A tryptophan sits on a helix of the large ribosomal subunit protein eL30 from the Asgard group, beside an aspartate, a phenylalanine and a loop carrying proline, tyrosine and methionine. This patch is our target, and the binder is a nanobody.

Target sequence: MSSKEEAVNLEKALRITLKTGKVIIGSKRSLKAIKKGQLRMIIKANNCPKRISSDIDKYCNEFEPKIDVYDFKGSSWDLGFLCGKPYMISVLGIVSAGDSEITKLIRG

Starting nanobody: EVQLVESGGGLVQAGESLRLSCAASGSSVSNVLAGWYRQPPGKQREGVAAIDSDGKAGYAESVKGRFAISKANAKNTVYLQMNSLRPEDTAVYYCKVYDGGRIYWGQGTQVTVSS

Modelled complex:
Amino acid sequence: MSSKEEAVNLEKALRITLKTGKVIIGSKRSLKAIKKGQLRMIIKANNCPKRISSDIDKYCNEFEPKIDVYDFKGSSWDLGFLCGKPYMISVLGIVSAGDSEITKLIRG
Amino acid sequence: EVQLVESGGGLVQAGESLRLSCAASGSSVSNVLAGWYRQPPGKQREGVAAIDSDGKAGYAESVKGRFAISKANAKNTVYLQMNSLRPEDTAVYYCKVYDGGRIYWGQGTQVTVSS
Repeated sequence: MSSKEEAVNLEKALRITLKTGKVIIGSKRSLKAIKKGQLRMIIKANNCPKRISSDIDKYCNEFEPKIDVYDFKGSSWDLGFLCGKPYMISVLGIVSAGDSEITKLIRG
Repeated sequence: EVQLVESGGGLVQAGESLRLSCAASGSSVSNVLAGWYRQPPGKQREGVAAIDSDGKAGYAESVKGRFAISKANAKNTVYLQMNSLRPEDTAVYYCKVYDGGRIYWGQGTQVTVSS
């Protein structure tokens, strides 16, 4: 039994990160940020194209320190909506969590 | 408290048009991201269109050129104009609003398109 449902916790944490932290939107920009060591975490929508998802996983494993990859249960429409955008977001990079505990959702 | 009430659904023939309305209370549609999702029979709910506070709109590929999302700020209402309807557009249509970091859903309105 989970003490917190994934969707509820992520929505709350992401809102705080969007207000108090820094994110990078999009797969190309996120891949570049991985190479620069700028990301703490990556969120992938459940319908992220397989090629993009594979590239993200590869880059996250190649660079230190290891970047946590979170498989969001919702679609790219859902992730875009959570970010306040009227377009789909397949990949979201977390540069700084700000005041949120978003990075702890993976560890528990 | 935010409440969303959809209306305008019904039965139409393929090729016809229909306009859905989403009346909001407890939130100003001018200041929020609003959108429409749909759930076809036996399928997962999918995004259709969204419009942000600046009036910038985005659409699912399957509806581009046929559907138009808009807001009437004076009526605090979000619209979905659906033209050139097809049987595959048959679904329950839901209004969705993102306000203050929270997501709110309407109750849904049925759209049925017969051939």

All structures and binding outcomes here come from computation rather than measurement. Residues are numbered sequentially along each chain, not by an antibody scheme.

At the start, the binder's Tyr37 lies against target Trp77 and Phe81 and hydrogen-bonds to target Asp78, which also forms a salt bridge with the binder's Lys96. Each trial changes the best nanobody so far, called the baseline.

## Trial 1: Three neighbors in CDR2

Problem: The binder's Ala50 and Asp52 rest against target Pro86, which Ile51 only grazes. What do Ala50Gly, Ile51Lys and Asp52Asn do?

Solution: The variant is predicted to bind more weakly, and the baseline stays. It has no reliable pose, but losing the alanine methyl and charging a normally inward-facing position may both cost something.

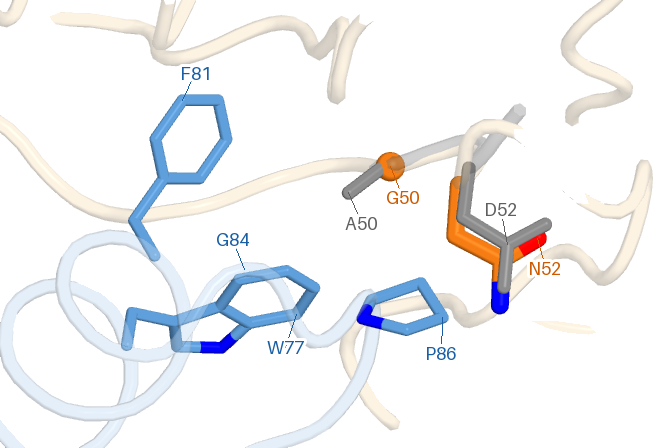
Asp52Asn and Ala50Gly on the baseline pose near target Trp77, Phe81 and Pro86, with old side chains gray, new ones orange and target residues blue. These views use one predicted model apiece and draw its polar contacts as dashes; the discussion ignores those that don't recur across predictions.

## Trial 2: A change in each loop

Problem: The binder's Asn31 has no steady contact, Gly58 brushes target Trp77 and Pro86, and Tyr98 presses against target Phe81 and Leu82. How do Asn31Lys, Gly58Leu and Tyr98Gly fare?

Solution: This design is predicted to bind far more tightly, and all three changes enter the baseline. Leu58 now lies against target Trp77 and Met88, while Lys31 skims target Pro86 and Gly98 skims target Phe81.

The pose also shifts. The binder's Leu33 trades target Gly84 and Lys85 for Gly80, Tyr87 and Met88, and its Ala50 leaves target Pro86. The new leucine plausibly shields two greasy side chains from water, and removing the tyrosine may let the nanobody settle, though neither effect is isolated.

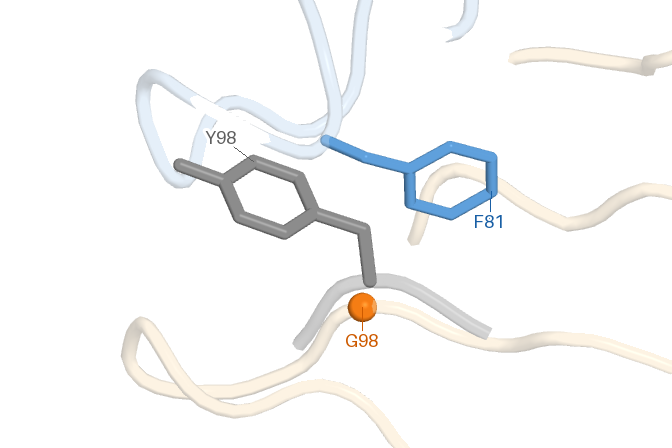
Tyr98Gly beside target Phe81, with the old binder laid onto the new pose.

## Trial 3: A longer acid

Problem: The binder's Asp52 now sits against target Tyr87, and Tyr59 just reaches target Trp77. What follows from Asp52Glu and Tyr59Gly?

Solution: The calculation favors the pair, and both are carried forward. Glu52 contacts target Tyr87 and Met88 and hydrogen-bonds to the Met88 backbone. Its extra methylene probably supplies the reach, although Gly59, still grazing target Trp77, may contribute. The binder's Leu33 loses target Met88, and its Ser53 loses a hydrogen bond to the backbone of target Pro86.

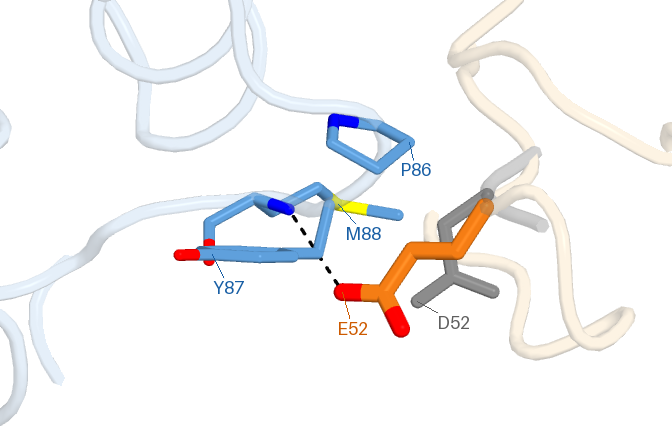
Asp52Glu beside target Pro86, Tyr87 and Met88.

## Trial 4: Two positive charges

Problem: The binder's Leu33 nestles among target Gly80, Phe81, Pro86 and Tyr87. Its Ser53 makes a backbone hydrogen bond with target Pro86 that seems to come and go between models. What about Leu33Arg and Ser53Lys?

Solution: The variant scores far below the baseline and cannot be placed with confidence. Arginine likely brings a charge into a largely nonpolar hollow with nothing to balance it.

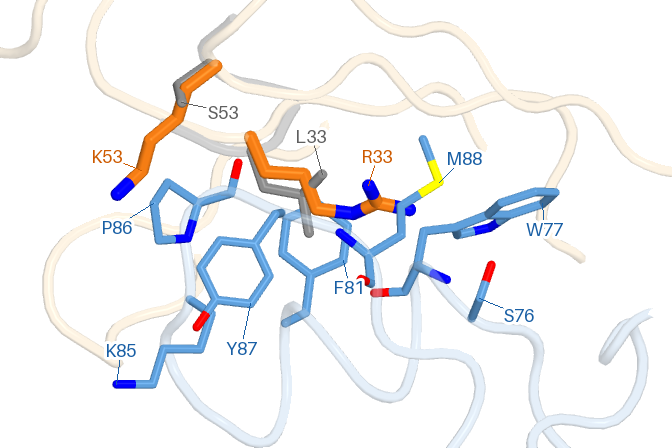
Leu33Arg and Ser53Lys on the baseline pose near target Phe81, Pro86 and Tyr87.

## Trial 5: Aromatic additions

Problem: The binder's Leu33 occupies that hollow, while Lys56 and Gly59 lightly touch target Met88 and Trp77, respectively. How do Leu33Trp, Lys56Tyr and Gly59Ile compare?

Solution: By the model, this design is much less likely to bind. No dependable pose emerges. Tryptophan is hydrophobic but may be too large for leucine's place.

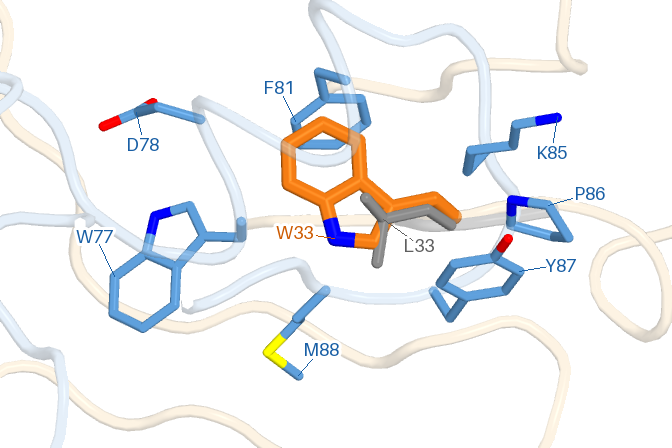
Leu33Trp on the baseline pose near target Phe81, Pro86 and Tyr87.

## Trial 6: Rearranging charge

Problem: Alongside Leu33 in the hollow, the binder's Glu52 bonds to the backbone of target Met88, and Leu58 covers target Trp77 and Met88. What happens with Leu33Phe, Glu52Arg and Leu58Glu?

Solution: A far weaker binder is expected, with no settled pose. Arginine's side chain cannot accept a hydrogen bond as glutamate does, and an acid at 58 probably suits its nonpolar neighbors poorly.

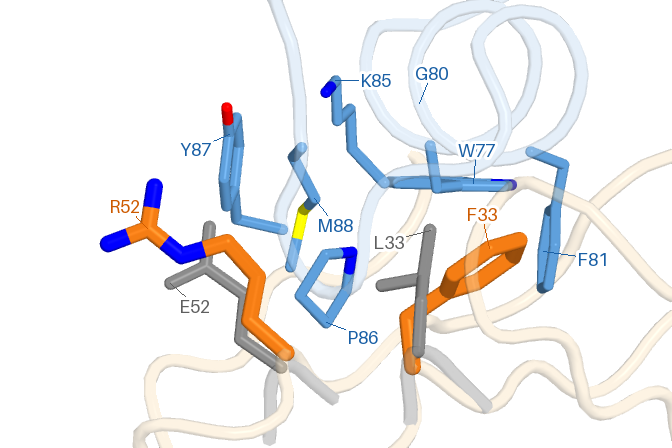
Leu33Phe and Glu52Arg on the baseline pose near target Phe81, Tyr87 and Met88.

## Trial 7: Redistributing bulk

Problem: The binder's Ala34 grazes target Phe81, Leu58 leans on target Trp77 and Met88, and Gly59 skims that tryptophan. What do Ala34Tyr, Leu58Val and Gly59Trp bring?

Solution: The calculation strongly disfavors them and leaves the pose uncertain. Valine may fall short of the surface leucine reaches, and tyrosine at 34 could crowd the nanobody's own core.

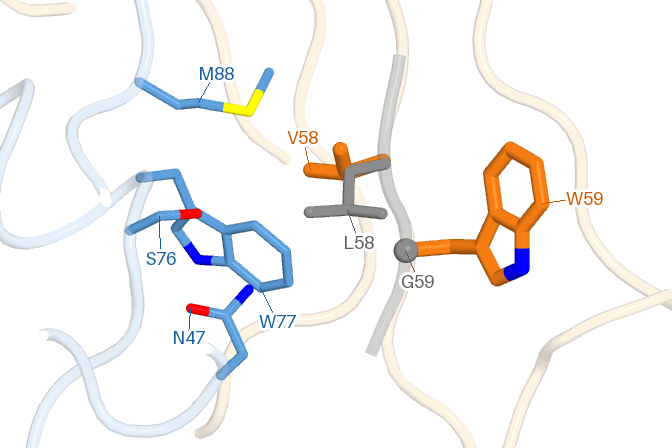
Leu58Val and Gly59Trp near target Asn47, Ser76, Trp77 and Met88.

## Trial 8: Around the rim

Problem: The binder's Lys31 and Gly59 brush target Pro86 and Trp77, respectively, and Gly101 has no lasting contact. Where do Lys31Glu, Gly59Ser and Gly101Trp lead?

Solution: Binding is predicted to be much weaker, and no trustworthy pose is found. The sparse contacts at these positions do not explain the drop.

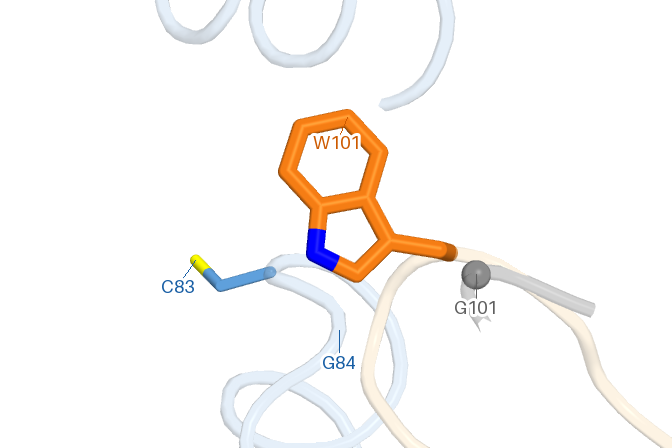
Gly101Trp on the baseline pose near target Cys83 and Gly84.

## Trial 9: Polar groups by the phenylalanine

Problem: The binder's Leu33 and Lys96 both lie against target Phe81, which Val97 scarcely meets. What is the effect of Leu33Arg, Lys96Gln and Val97Glu?

Solution: This set scores far below the baseline, without a clear pose. Arginine may again be a mismatch for the hollow, and glutamate at 97 could bury a charge within the nanobody.

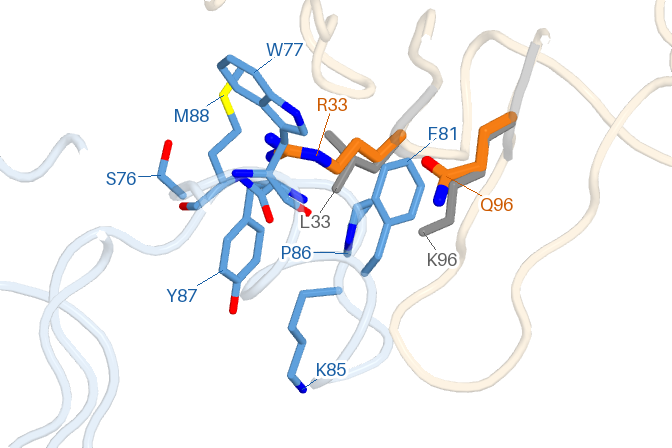
Leu33Arg and Lys96Gln on the baseline pose near target Trp77, Phe81 and Pro86.

## Trial 10: Larger residues in CDR1

Problem: The binder's Val32 skims target Pro86, while Ala34 and Gly35 skim target Phe81. How does the model treat Val32Phe, Ala34Arg and Gly35Ser?

Solution: It finds the variant far less likely to bind and cannot position it reliably. Little direct contact is at stake, so the added bulk may instead distort the stretch that presents the binder's Leu33.

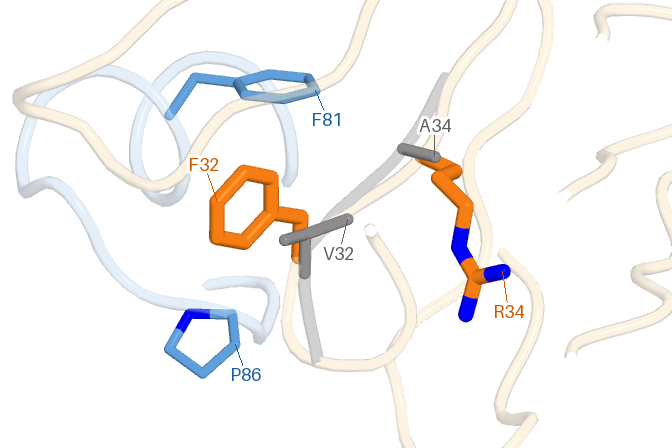
Val32Phe and Ala34Arg on the baseline pose near target Phe81 and Pro86.

## Trial 11: Aspartate and leucine

Problem: The binder's Glu52 touches target Tyr87 and bonds to the backbone of target Met88, while Gly98 grazes target Phe81. What comes of Glu52Asp and Gly98Leu?

Solution: The pair is heavily disfavored by the calculation, and its pose is unresolved. The shorter acid probably misses the hydrogen bond. Yet aspartate is tolerated in trial 2, which suggests that bulk at 98 also interferes.

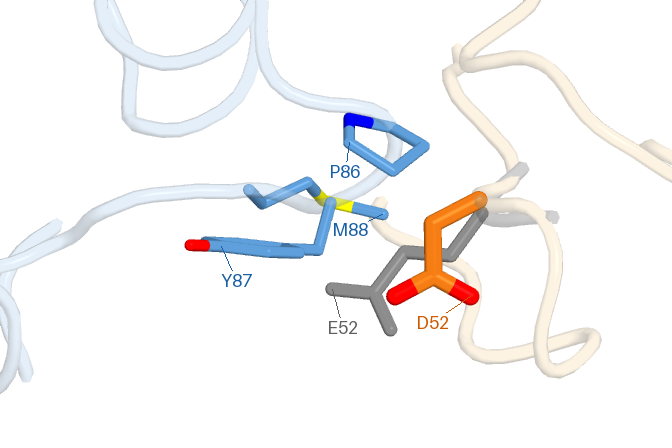
Glu52Asp on the baseline pose near target Pro86, Tyr87 and Met88.

## Trial 12: Two leucines

Problem: The binder's Gly35 hardly reaches target Phe81, and Ala50 now sits against target Trp77 and Met88. What do Gly35Leu and Ala50Leu do?

Solution: The result is expected to be a much weaker binder and lacks a convincing pose. Leucine matches the chemistry here, so the likelier obstacle is space.

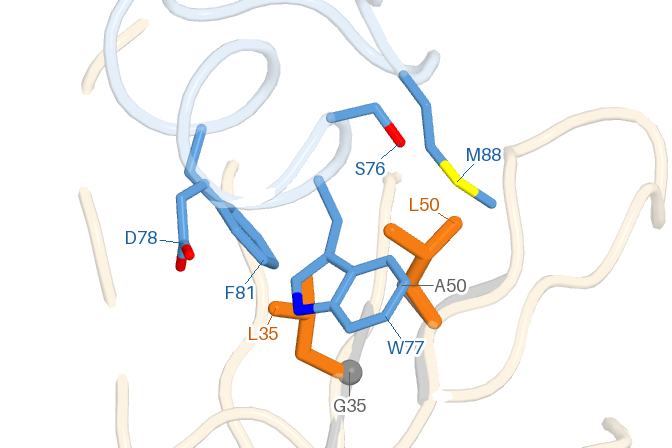
Ala50Leu and Gly35Leu on the baseline pose near target Trp77, Phe81 and Met88.

## Trial 13: An amine and a methyl

Problem: The binder's Leu33 spans target Gly80, Phe81, Pro86 and Tyr87, and Gly59 brushes target Trp77. How do Leu33Lys and Gly59Ala turn out?

Solution: They score far below the baseline, with no reliable placement. Every replacement tried at 33, charged or aromatic, accompanies a large predicted loss. That suggests both size and polarity matter, though other changes are always present.

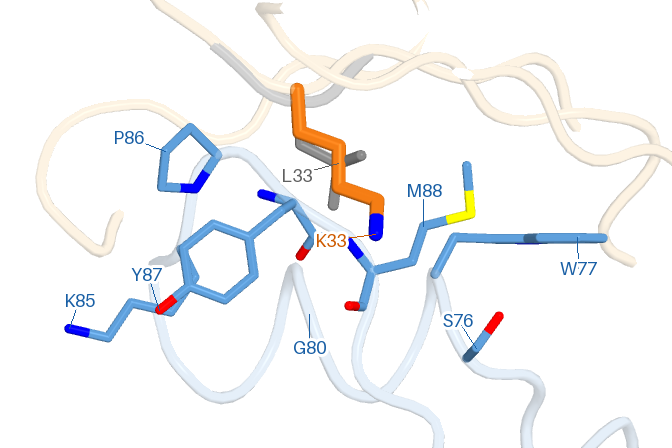
Leu33Lys on the baseline pose near target Gly80, Pro86 and Tyr87.

## Trial 14: A ring and a branch

Problem: The binder's Ala34 and Gly98 make only glancing contact with target Phe81. What happens with Ala34Phe and Gly98Thr?

Solution: Much weaker binding is predicted, and the pose is in doubt. As with tyrosine and arginine, position 34 may lack room, while a side chain at 98 may hinder the shifted pose.

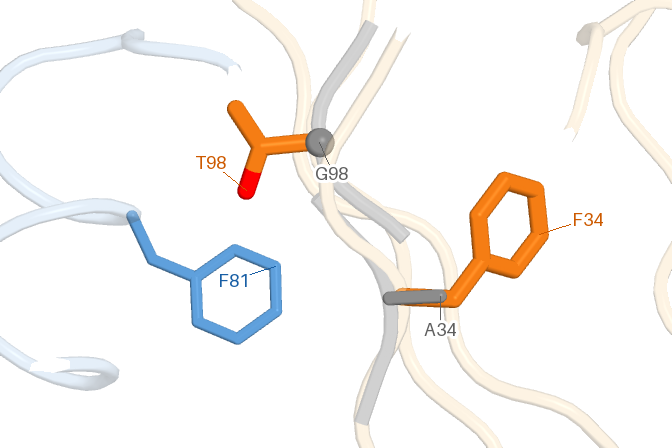
Gly98Thr and Ala34Phe on the baseline pose near target Phe81.

## Trial 15: An amide in CDR2

Problem: The binder's Glu52 bonds to the backbone of target Met88, Lys56 grazes that methionine, and Gly59 grazes target Trp77. What about Glu52Asn, Lys56Ile and Gly59Tyr?

Solution: The design scores far below the baseline, though it keeps a readable pose. Asn52 still lies against target Tyr87 and Met88 but lacks the hydrogen bond, and Ile56 and Tyr59 remain peripheral. The binder's Leu33 regains target Met88, and its Ser53 bonds to the backbone of target Pro86. Losing glutamate's bond is the likeliest visible cause, although the other changes could share the blame.

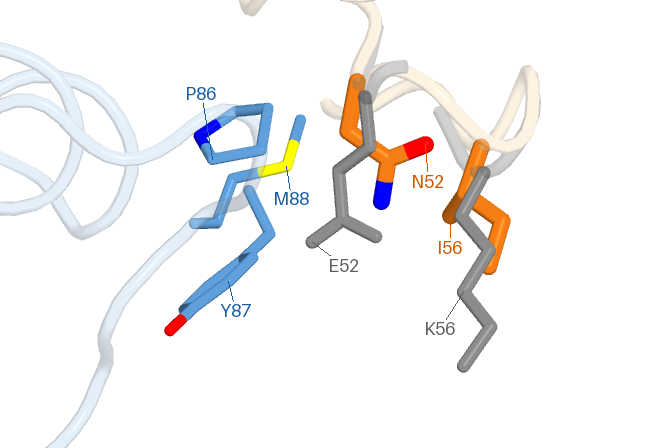
Glu52Asn and Lys56Ile beside target Pro86, Tyr87 and Met88.

## Trial 16: A hydroxyl in CDR2

Problem: The binder's Ile51 skims target Met88, Glu52 bonds to that residue's backbone, and Gly59 brushes target Trp77. How do Ile51Val, Glu52Thr and Gly59Met fare?

Solution: By the model, binding becomes far less likely, and no firm pose appears. Threonine, like aspartate and asparagine, is probably too short to reach the target backbone.

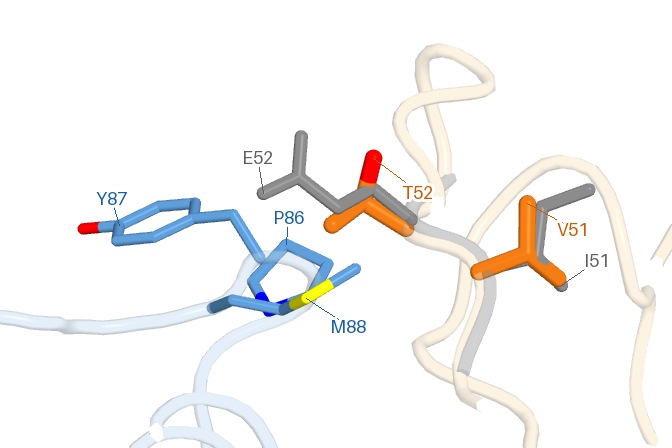
Glu52Thr and Ile51Val on the baseline pose near target Pro86, Tyr87 and Met88.

## What this target wants

The best design comes from trial 3 and carries Asn31Lys, Asp52Glu, Gly58Leu, Tyr59Gly and Tyr98Gly. Its interface is modelled with confidence, and it is predicted to bind far more tightly than the starting nanobody.

Final nanobody: EVQLVESGGGLVQAGESLRLSCAASGSSVSKVLAGWYRQPPGKQREGVAAIESDGKALGAESVKGRFAISKANAKNTVYLQMNSLRPEDTAVYYCKVGDGGRIYWGQGTQVTVSS

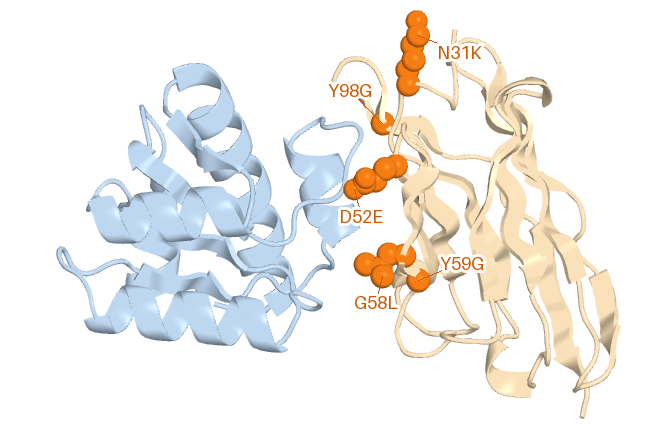
The final complex, with the target pale blue, the binder pale orange and side chains that differ from the start as orange spheres.

The predictions favor nonpolar side chains of modest size at the center. The binder's Leu33 fits among target Gly80, Phe81, Pro86 and Tyr87, while its Leu58 and small Ala50 cover target Trp77 and Met88. The binder's Ala60 adds to the cover on the tryptophan, and its Tyr37, Lys96 and Ile103 surround target Phe81.

Around that center, they favor well-placed hydrogen bonds: from the binder's Tyr37 to target Asp78, from its Ser53 backbone to that of target Pro86, and from a glutamate at 52, long enough to reach the backbone of target Met88.

Disfavored designs put charges or rings at binder position 33, replace Glu52 or Leu58, or add bulk at 34, 35, 50 or 98. Because changes always come in groups, each of these preferences is an inference. Together they suggest covering the greasy patch, reaching the loop's backbone and keeping the nearby small residues small.